# Designing a minibinder for a Campylobacterales antibiotic biosynthesis monooxygenase

Target sequence: MEITKKVVFIAKDDCVQELKDLLITMVAASRAEAGCSLYNIYQLTEKPTEFTVLETWENADFLKAHGQSDHYNHYKANFEQYTADKYKDDMTILA

Starting binder: SEERRRAYARLARYVRELLERHLRRARERGDERAIERLRRIRRLRRRFDRLLRRGEVDSEEAERLANELERELRQLIREASGND

Predicted starting complex, target first:
Amino acid sequence: MEITKKVVFIAKDDCVQELKDLLITMVAASRAEAGCSLYNIYQLTEKPTEFTVLETWENADFLKAHGQSDHYNHYKANFEQYTADKYKDDMTILA
Amino acid sequence: SEERRRAYARLARYVRELLERHLRRARERGDERAIERLRRIRRLRRRFDRLLRRGEVDSEEAERLANELERELRQLIREASGND
């Protein structure tokens, strides 16, 4: 079953650029993974501390492999120092 | 100390704002385990707020509650970024 997630990050006020740079490092490597059909990062125009990642994986096994990847582990080890809050939603692609 | 009082006031505001967001979202999803956990953290924050209103920022209890709140928030953020 295909899995789509929206992940929202809120940067600490002094860490917007650092969080932005960290999240961007995920893009090329994640898009290159088997089973990744979407990996995009957005910054809210009127709220530059807030970032959204939209990602789609062909099934749960590919998402699990993503969570074990070197680029994920690097992101995971570093994001907390820049992040004030984070939350995510599971989504269904309609079109 | 004035610096500690200001630091604890910032922590209390941060906790309140984060809890409001996460509780709203957990209720919308019907996630009872998340709601129970968030309510426990809210009880800790309310106890912390009471100490701050009484000016007891230098007490051992204030330090313990501040540390516990920081641990809980760190864990919440870490778990929200689970295997996804």

All structures and outcomes here are computed rather than measured, with each effect drawn from comparing modelled complexes.

## Around target E80, D85 and K88

Would you expect the binder mutations R78K+G82V to loosen its hold? In helix 3, R78 forms a salt bridge with target E80 and a backbone hydrogen bond to K76; G82, in the following loop, grazes target K88.

Prediction: No, the hold is about the same, and the starting design stays. K78 gives up those bonds, but V82's backbone bonds to target K88, perhaps compensating.

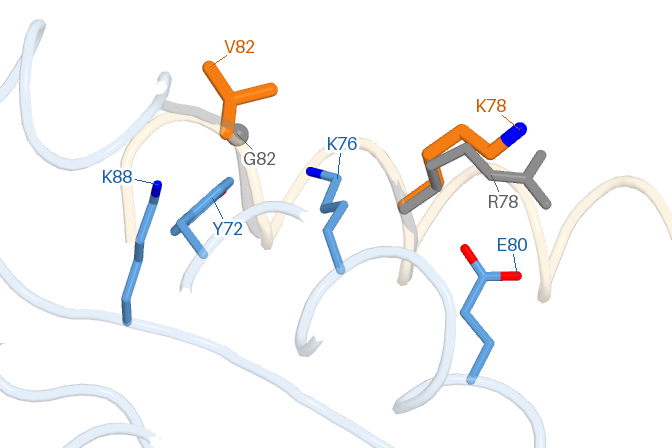
R78K+G82V near target Y72, K76, E80 and K88, with old side chains gray, new ones orange and target residues blue. These views use one predicted model apiece and draw its polar contacts as dashes; the discussion ignores those that don't recur across predictions.

Suppose someone swapped in R74N+D84N. Would that be an upgrade? R74 only brushes target E80, while loop residue D84 pairs with target K88.

Prediction: No, a large downgrade, with no reliable pose. Neutralizing D84 may cost an important salt bridge, though R74N could also contribute.

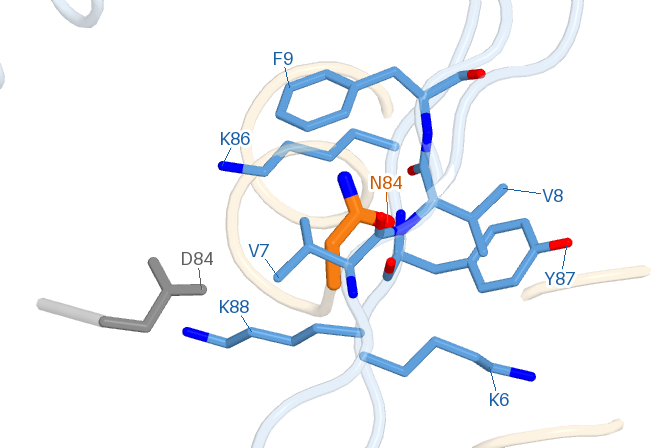
D84N overlaid on the earlier pose, near target K86, Y87 and K88.

Gain, loss or no change from L18M+H22F? Both sit in helix 1, where L18 rests on target D85 and H22 hydrogen-bonds to it.

Prediction: A large loss, leaving the binder's placement uncertain. Phenylalanine cannot donate histidine's hydrogen bond, a plausible cause.

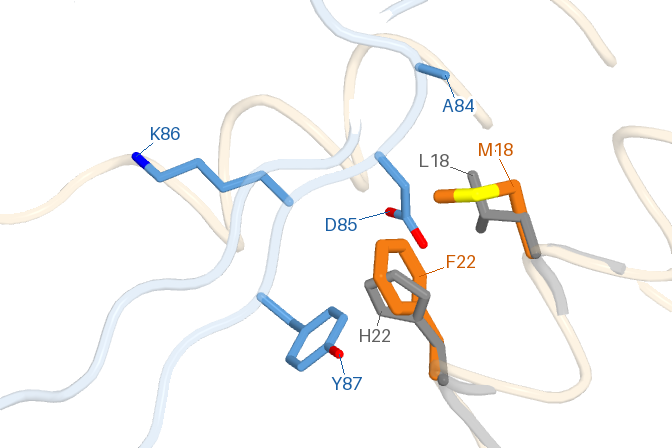
L18M+H22F overlaid on the earlier pose, near target A84 through Y87.

Would R25I+I77V+S81G count as affinity maturation? R25, in helix 1, lies against target Y87, bonds to K88's backbone and pairs with D89. In helix 3, I77 contacts target F79 and D85, and S81 skims K88.

Prediction: No, affinity erodes, and no dependable pose emerges. All three side chains shrink, and glycine may destabilize the helix end.

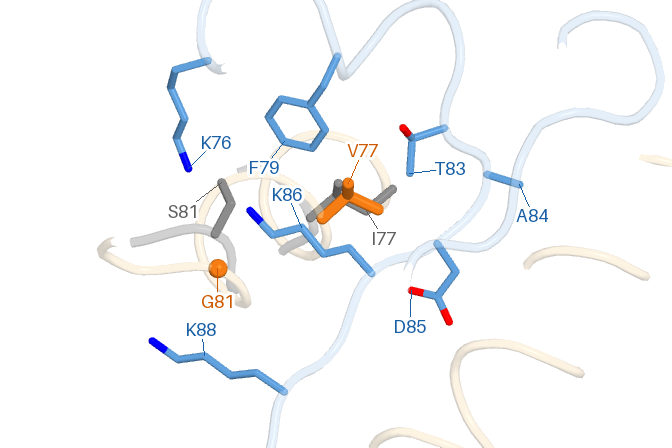
I77V+S81G near target F79, D85 and K88.

Should R4E+R25M+R78A weaken the grip? R4, early in helix 1, has no lasting target contact; R25 and R78 pair with target D89 and E80.

Prediction: Yes, greatly, and the pose is unresolved. Losing two salt bridges together may be too much, but no single mutation can be blamed.

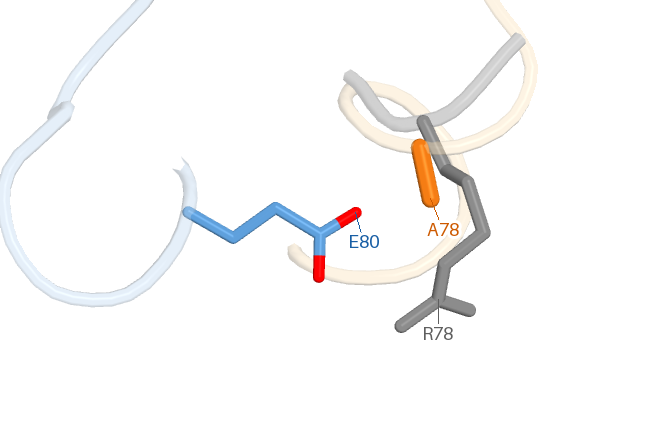
R78A beside target E80.

## Around target K12, D13 and A84

Would R25D+L73R be an upgrade? R25 touches target Y87, K88 and D89, while L73, in helix 3, makes no steady target contact.

Prediction: Yes, an upgrade, and this becomes the best design so far. D25 lets go, but R73 hydrogen-bonds to the backbone of target T83 and A84, despite the like charge of nearby K12. Binder R13 now pairs with target D13, and binder Y14 shifts its hydrogen bond from A84 to D13's backbone. These gains probably outweigh the loss.

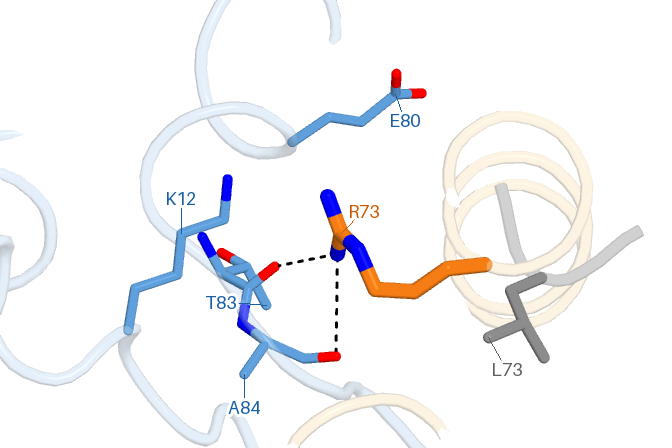
L73R near target K12, E80, T83 and A84.

Gain, loss or no change from R21E+H22N? In helix 1, R21 pairs with target D85 and leans on Y87; H22 also bonds to D85.

Prediction: A large loss, without a trustworthy pose. Glutamate likely turns attraction to target D85 into repulsion, and asparagine may not reach as histidine does.

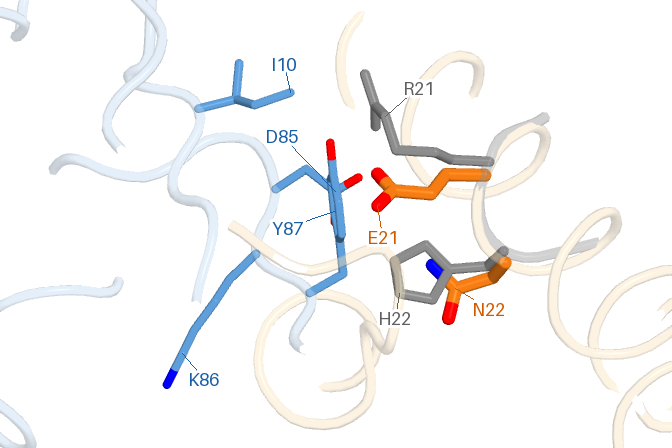
R21E+H22N overlaid on the earlier pose, near target I10, D85 and Y87.

Would R73F+R74K mature affinity? R73 bonds to the backbone of target T83 and A84, and R74 now forms a salt bridge with target E80.

Prediction: No, affinity erodes sharply, and the binder finds no clear placement. Lysine keeps the charge, so suspicion falls on phenylalanine, which has no donors for backbone carbonyls.

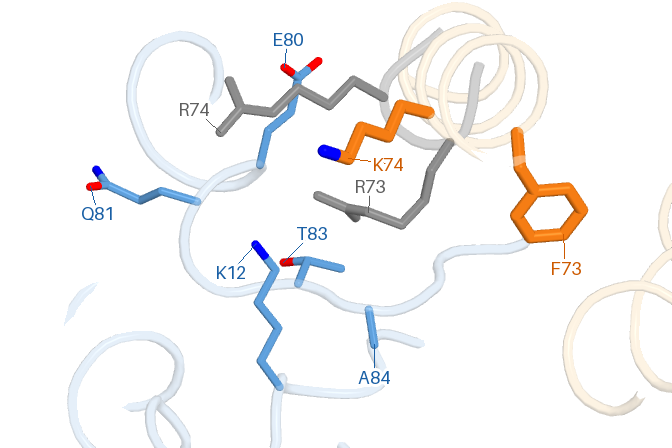
R73F+R74K near target K12, E80, T83 and A84.

Would you expect Y14R+L18M to loosen the hold? Y14, in helix 1, lies on target K12 and A84 and bonds to D13's backbone; L18 touches target D85.

Prediction: Yes, it loosens greatly. Both replacements keep their packing, but the bond to D13 disappears. Arginine may also suit the positive K12 less well than an aromatic ring does.

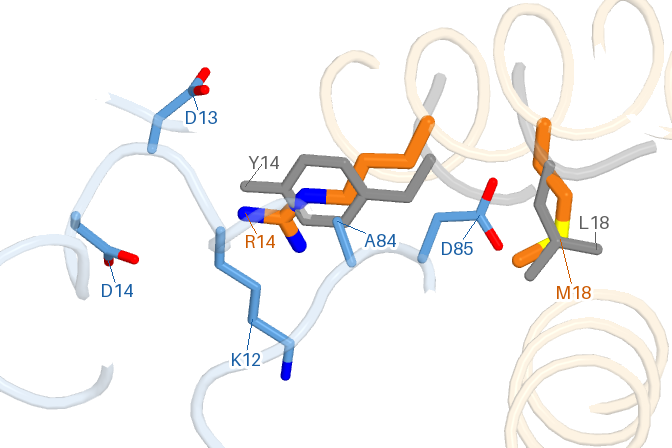
Y14R+L18M near target K12, D13, A84 and D85.

Suppose someone swapped in L18I+R78E. Is that an upgrade? L18 contacts target D85, and R78 pairs with target E80.

Prediction: No, a downgrade. I18 still touches target D85, but binder H22 loses its bond there. E78 pairs with target K76 while facing the like-charged E80, possibly a poor trade.

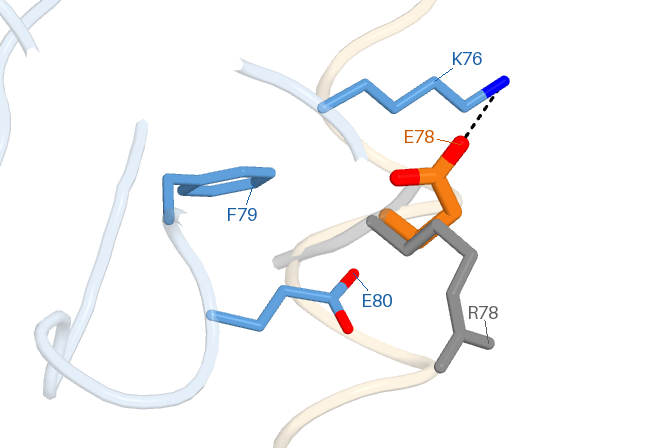
R78E near target K76, F79 and E80.

## Along the target strand from A84 to K88

Gain, loss or no change from L18A+G82R? L18 sits against target D85, and G82 lightly touches target K88.

Prediction: Gain, making this the best design so far. A18 still contacts D85, and the backbones of binder R82 and A80 bond to target K88. A smaller residue at 18 may let the helix settle, though the two effects cannot be separated.

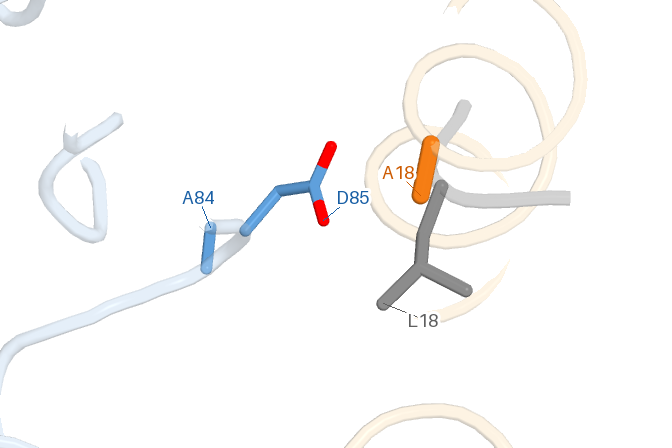
L18A beside target A84 and D85.

Is R13A+H22R an affinity-maturing change? In helix 1, R13 pairs with target D13, and H22 hydrogen-bonds to target D85.

Prediction: No, affinity erodes. R22 gains a salt bridge to target D85 and a bond to K86's backbone, but A13 loses its partner. Binder A18 and R21 also lose packing, hinting that the longer R22 displaces the helix.

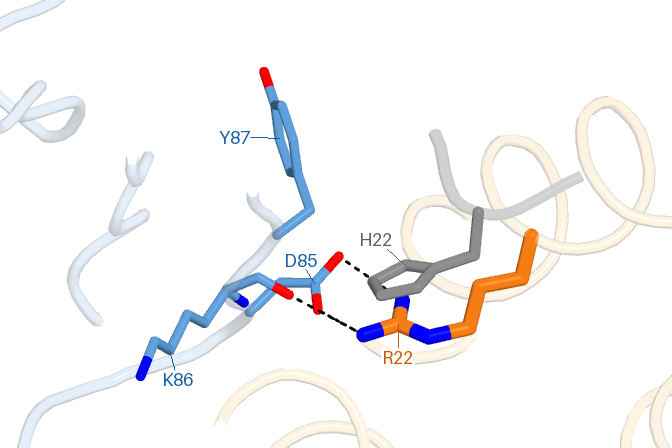
H22R near target D85, K86 and Y87.

Should Y14N+R73V weaken the grip? Y14 covers target K12, D13 and A84, while R73 bonds to the backbone of target T83 and A84.

Prediction: Yes, greatly. Both replacements merely graze A84, and binder R74 loses its salt bridge to E80. The shorter side chains probably leave this patch uncovered.

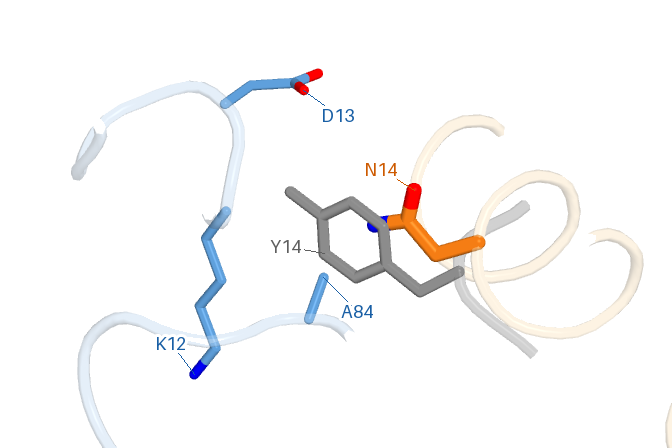
Y14N near target K12, D13 and A84.

Would R21M+N83S be an upgrade? R21 lies across target I10 and Y87 and pairs with D85; loop residue N83 brushes target K5 and K88.

Prediction: No, a large downgrade. M21 keeps only the Y87 contact, and S83's new backbone bond to target K5 does not compensate. Position 21 seems to need arginine's charge and reach.

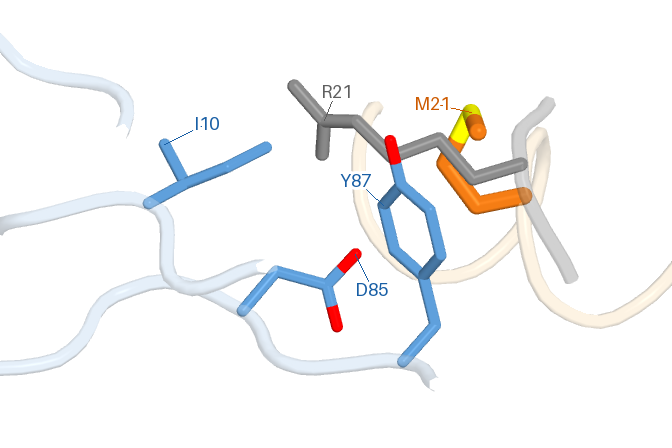
R21M near target I10, D85 and Y87.

Gain, loss or no change from A18M+N83G? A18 touches target D85, and N83 skims target K5 and K88.

Prediction: No real change, so neither is kept. M18 still rests on D85, and G83 remains peripheral. Methionine evidently can fit here, suggesting that its partner mutations drove the earlier L18M losses.

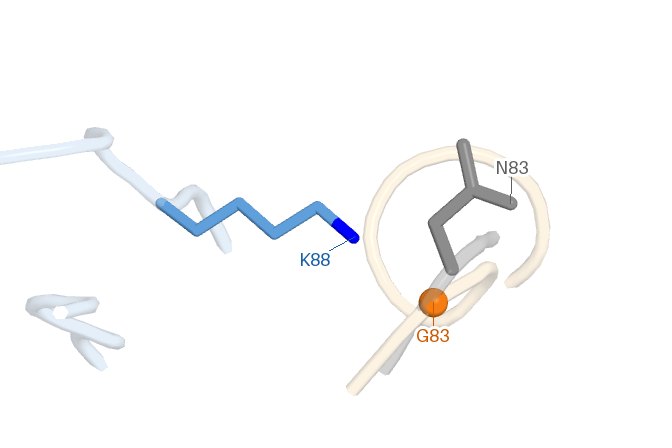
N83G beside target K88.

Would A9E+I77V+R78A mature affinity? A9, in helix 1, has no steady target contact, I77 contacts target F79, T83 and D85, and R78 pairs with target E80.

Prediction: No, affinity stays about flat, and these are not kept. E9 stays clear, and V77 retains F79 and D85. Salt bridges to target E80 and K88 vanish, perhaps offset by new backbone bonds from binder S81 to target Y72 and K76.

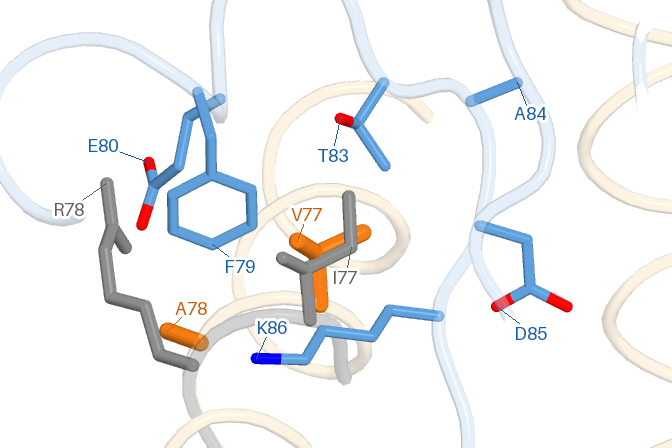
I77V+R78A near target F79, E80, T83 and D85.

Would you expect Y14Q+A18H+R73H to loosen the hold? Y14 and R73 both meet target A84 near K12, and A18 touches target D85.

Prediction: Yes, greatly, with no credible pose. Glutamine lacks tyrosine's ring and histidine lacks arginine's reach, which may undo the contacts around A84.

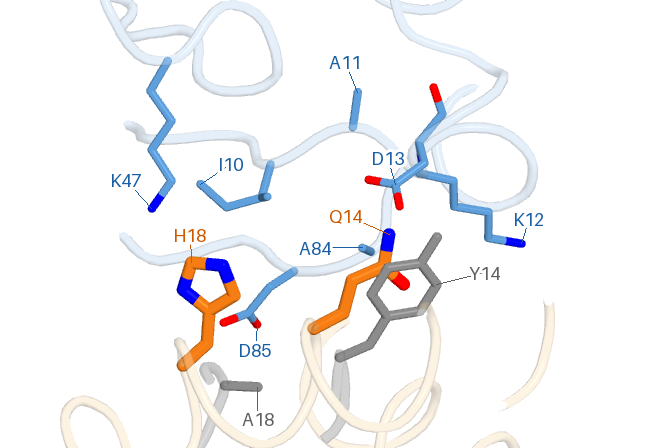
Y14Q+A18H+R73H near target K12, D13, A84 and D85.

Suppose someone swapped in D25M+R50A+N83D. Would that be an upgrade? D25 sits near the like-charged target D89, R50 in helix 2 makes no steady target contact, and N83 grazes target K5 and K88.

Prediction: Yes, an upgrade, and the best design so far. M25 lies against target Y87, plausibly replacing repulsion with nonpolar contact. A50 stays clear, D83 may suit the nearby lysines, and binder D84 gains a bond to target Y75. Methionine at 25 appeared in an earlier losing variant, so context seems to matter.

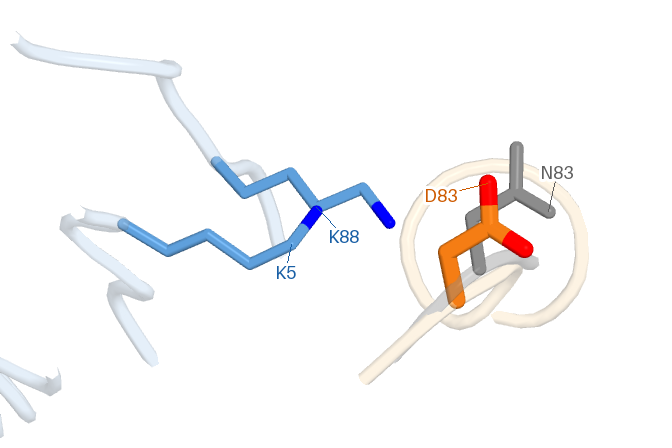
N83D near target K5 and K88.

Gain, loss or no change from R10A+Y14N+M25G? Along helix 1, R10 brushes target D13, Y14 covers target K12, D13 and A84, and M25 rests on target Y87.

Prediction: A large loss, with no settled pose. Packing is probably stripped from two places, and glycine may weaken the helix.

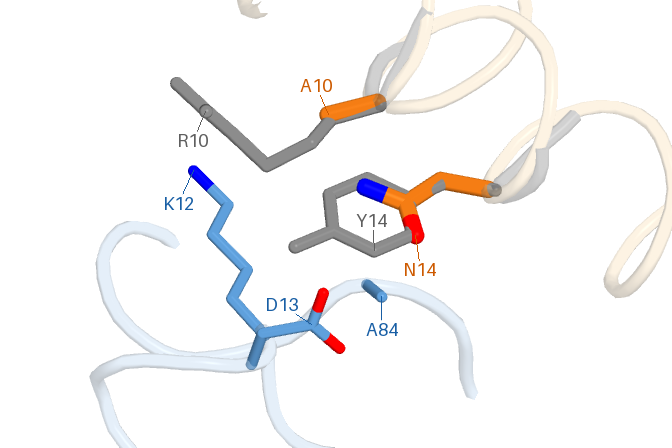
R10A+Y14N overlaid on the earlier pose, near target K12, D13 and A84.

## What this target wants

The overall best design carries L18A+R25M+R50A+L73R+G82R+N83D. It is predicted to bind far better than the start, with a confidently modelled interface.

Final binder: SEERRRAYARLARYVREALERHLRMARERGDERAIERLRRIRRLRRRFDALLRRGEVDSEEAERLANELERERRQLIREASRDD

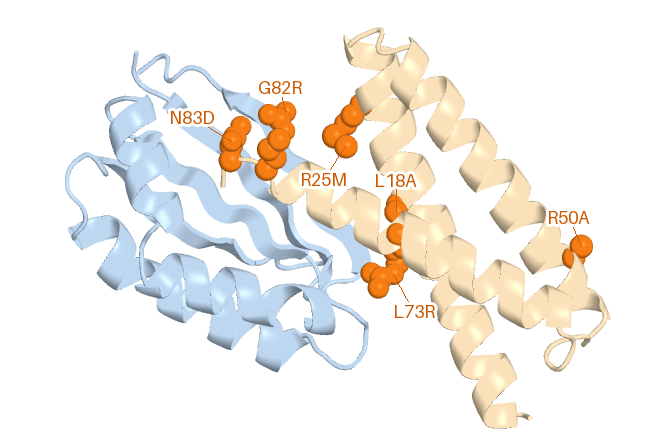
The final complex, with the target pale blue, the binder pale orange and changed side chains as orange spheres.

The predictions favor binder helices 1 and 3 gripping the target strand from A84 to K88. Near target K12, D13 and A84, they favor an aromatic hydrogen-bond donor at binder position 14 and a long donor at 73, as Y14 and R73 provide. At target D85, they favor R21's positive charge and H22's compact polar ring. Every variant replacing these four fared worse, though always alongside other mutations.

The predictions also favor nonpolar residues at binder positions 18, 25 and 77, against target D85, Y87 and F79 respectively. The binder's tail adds backbone bonds to target K88 and an acidic D84 that pairs with K86 and K88. Binder positions 78 and 83 appear more forgiving. They disfavor acids facing target D85, E80 or D89, and shortening the side chains that reach target A84.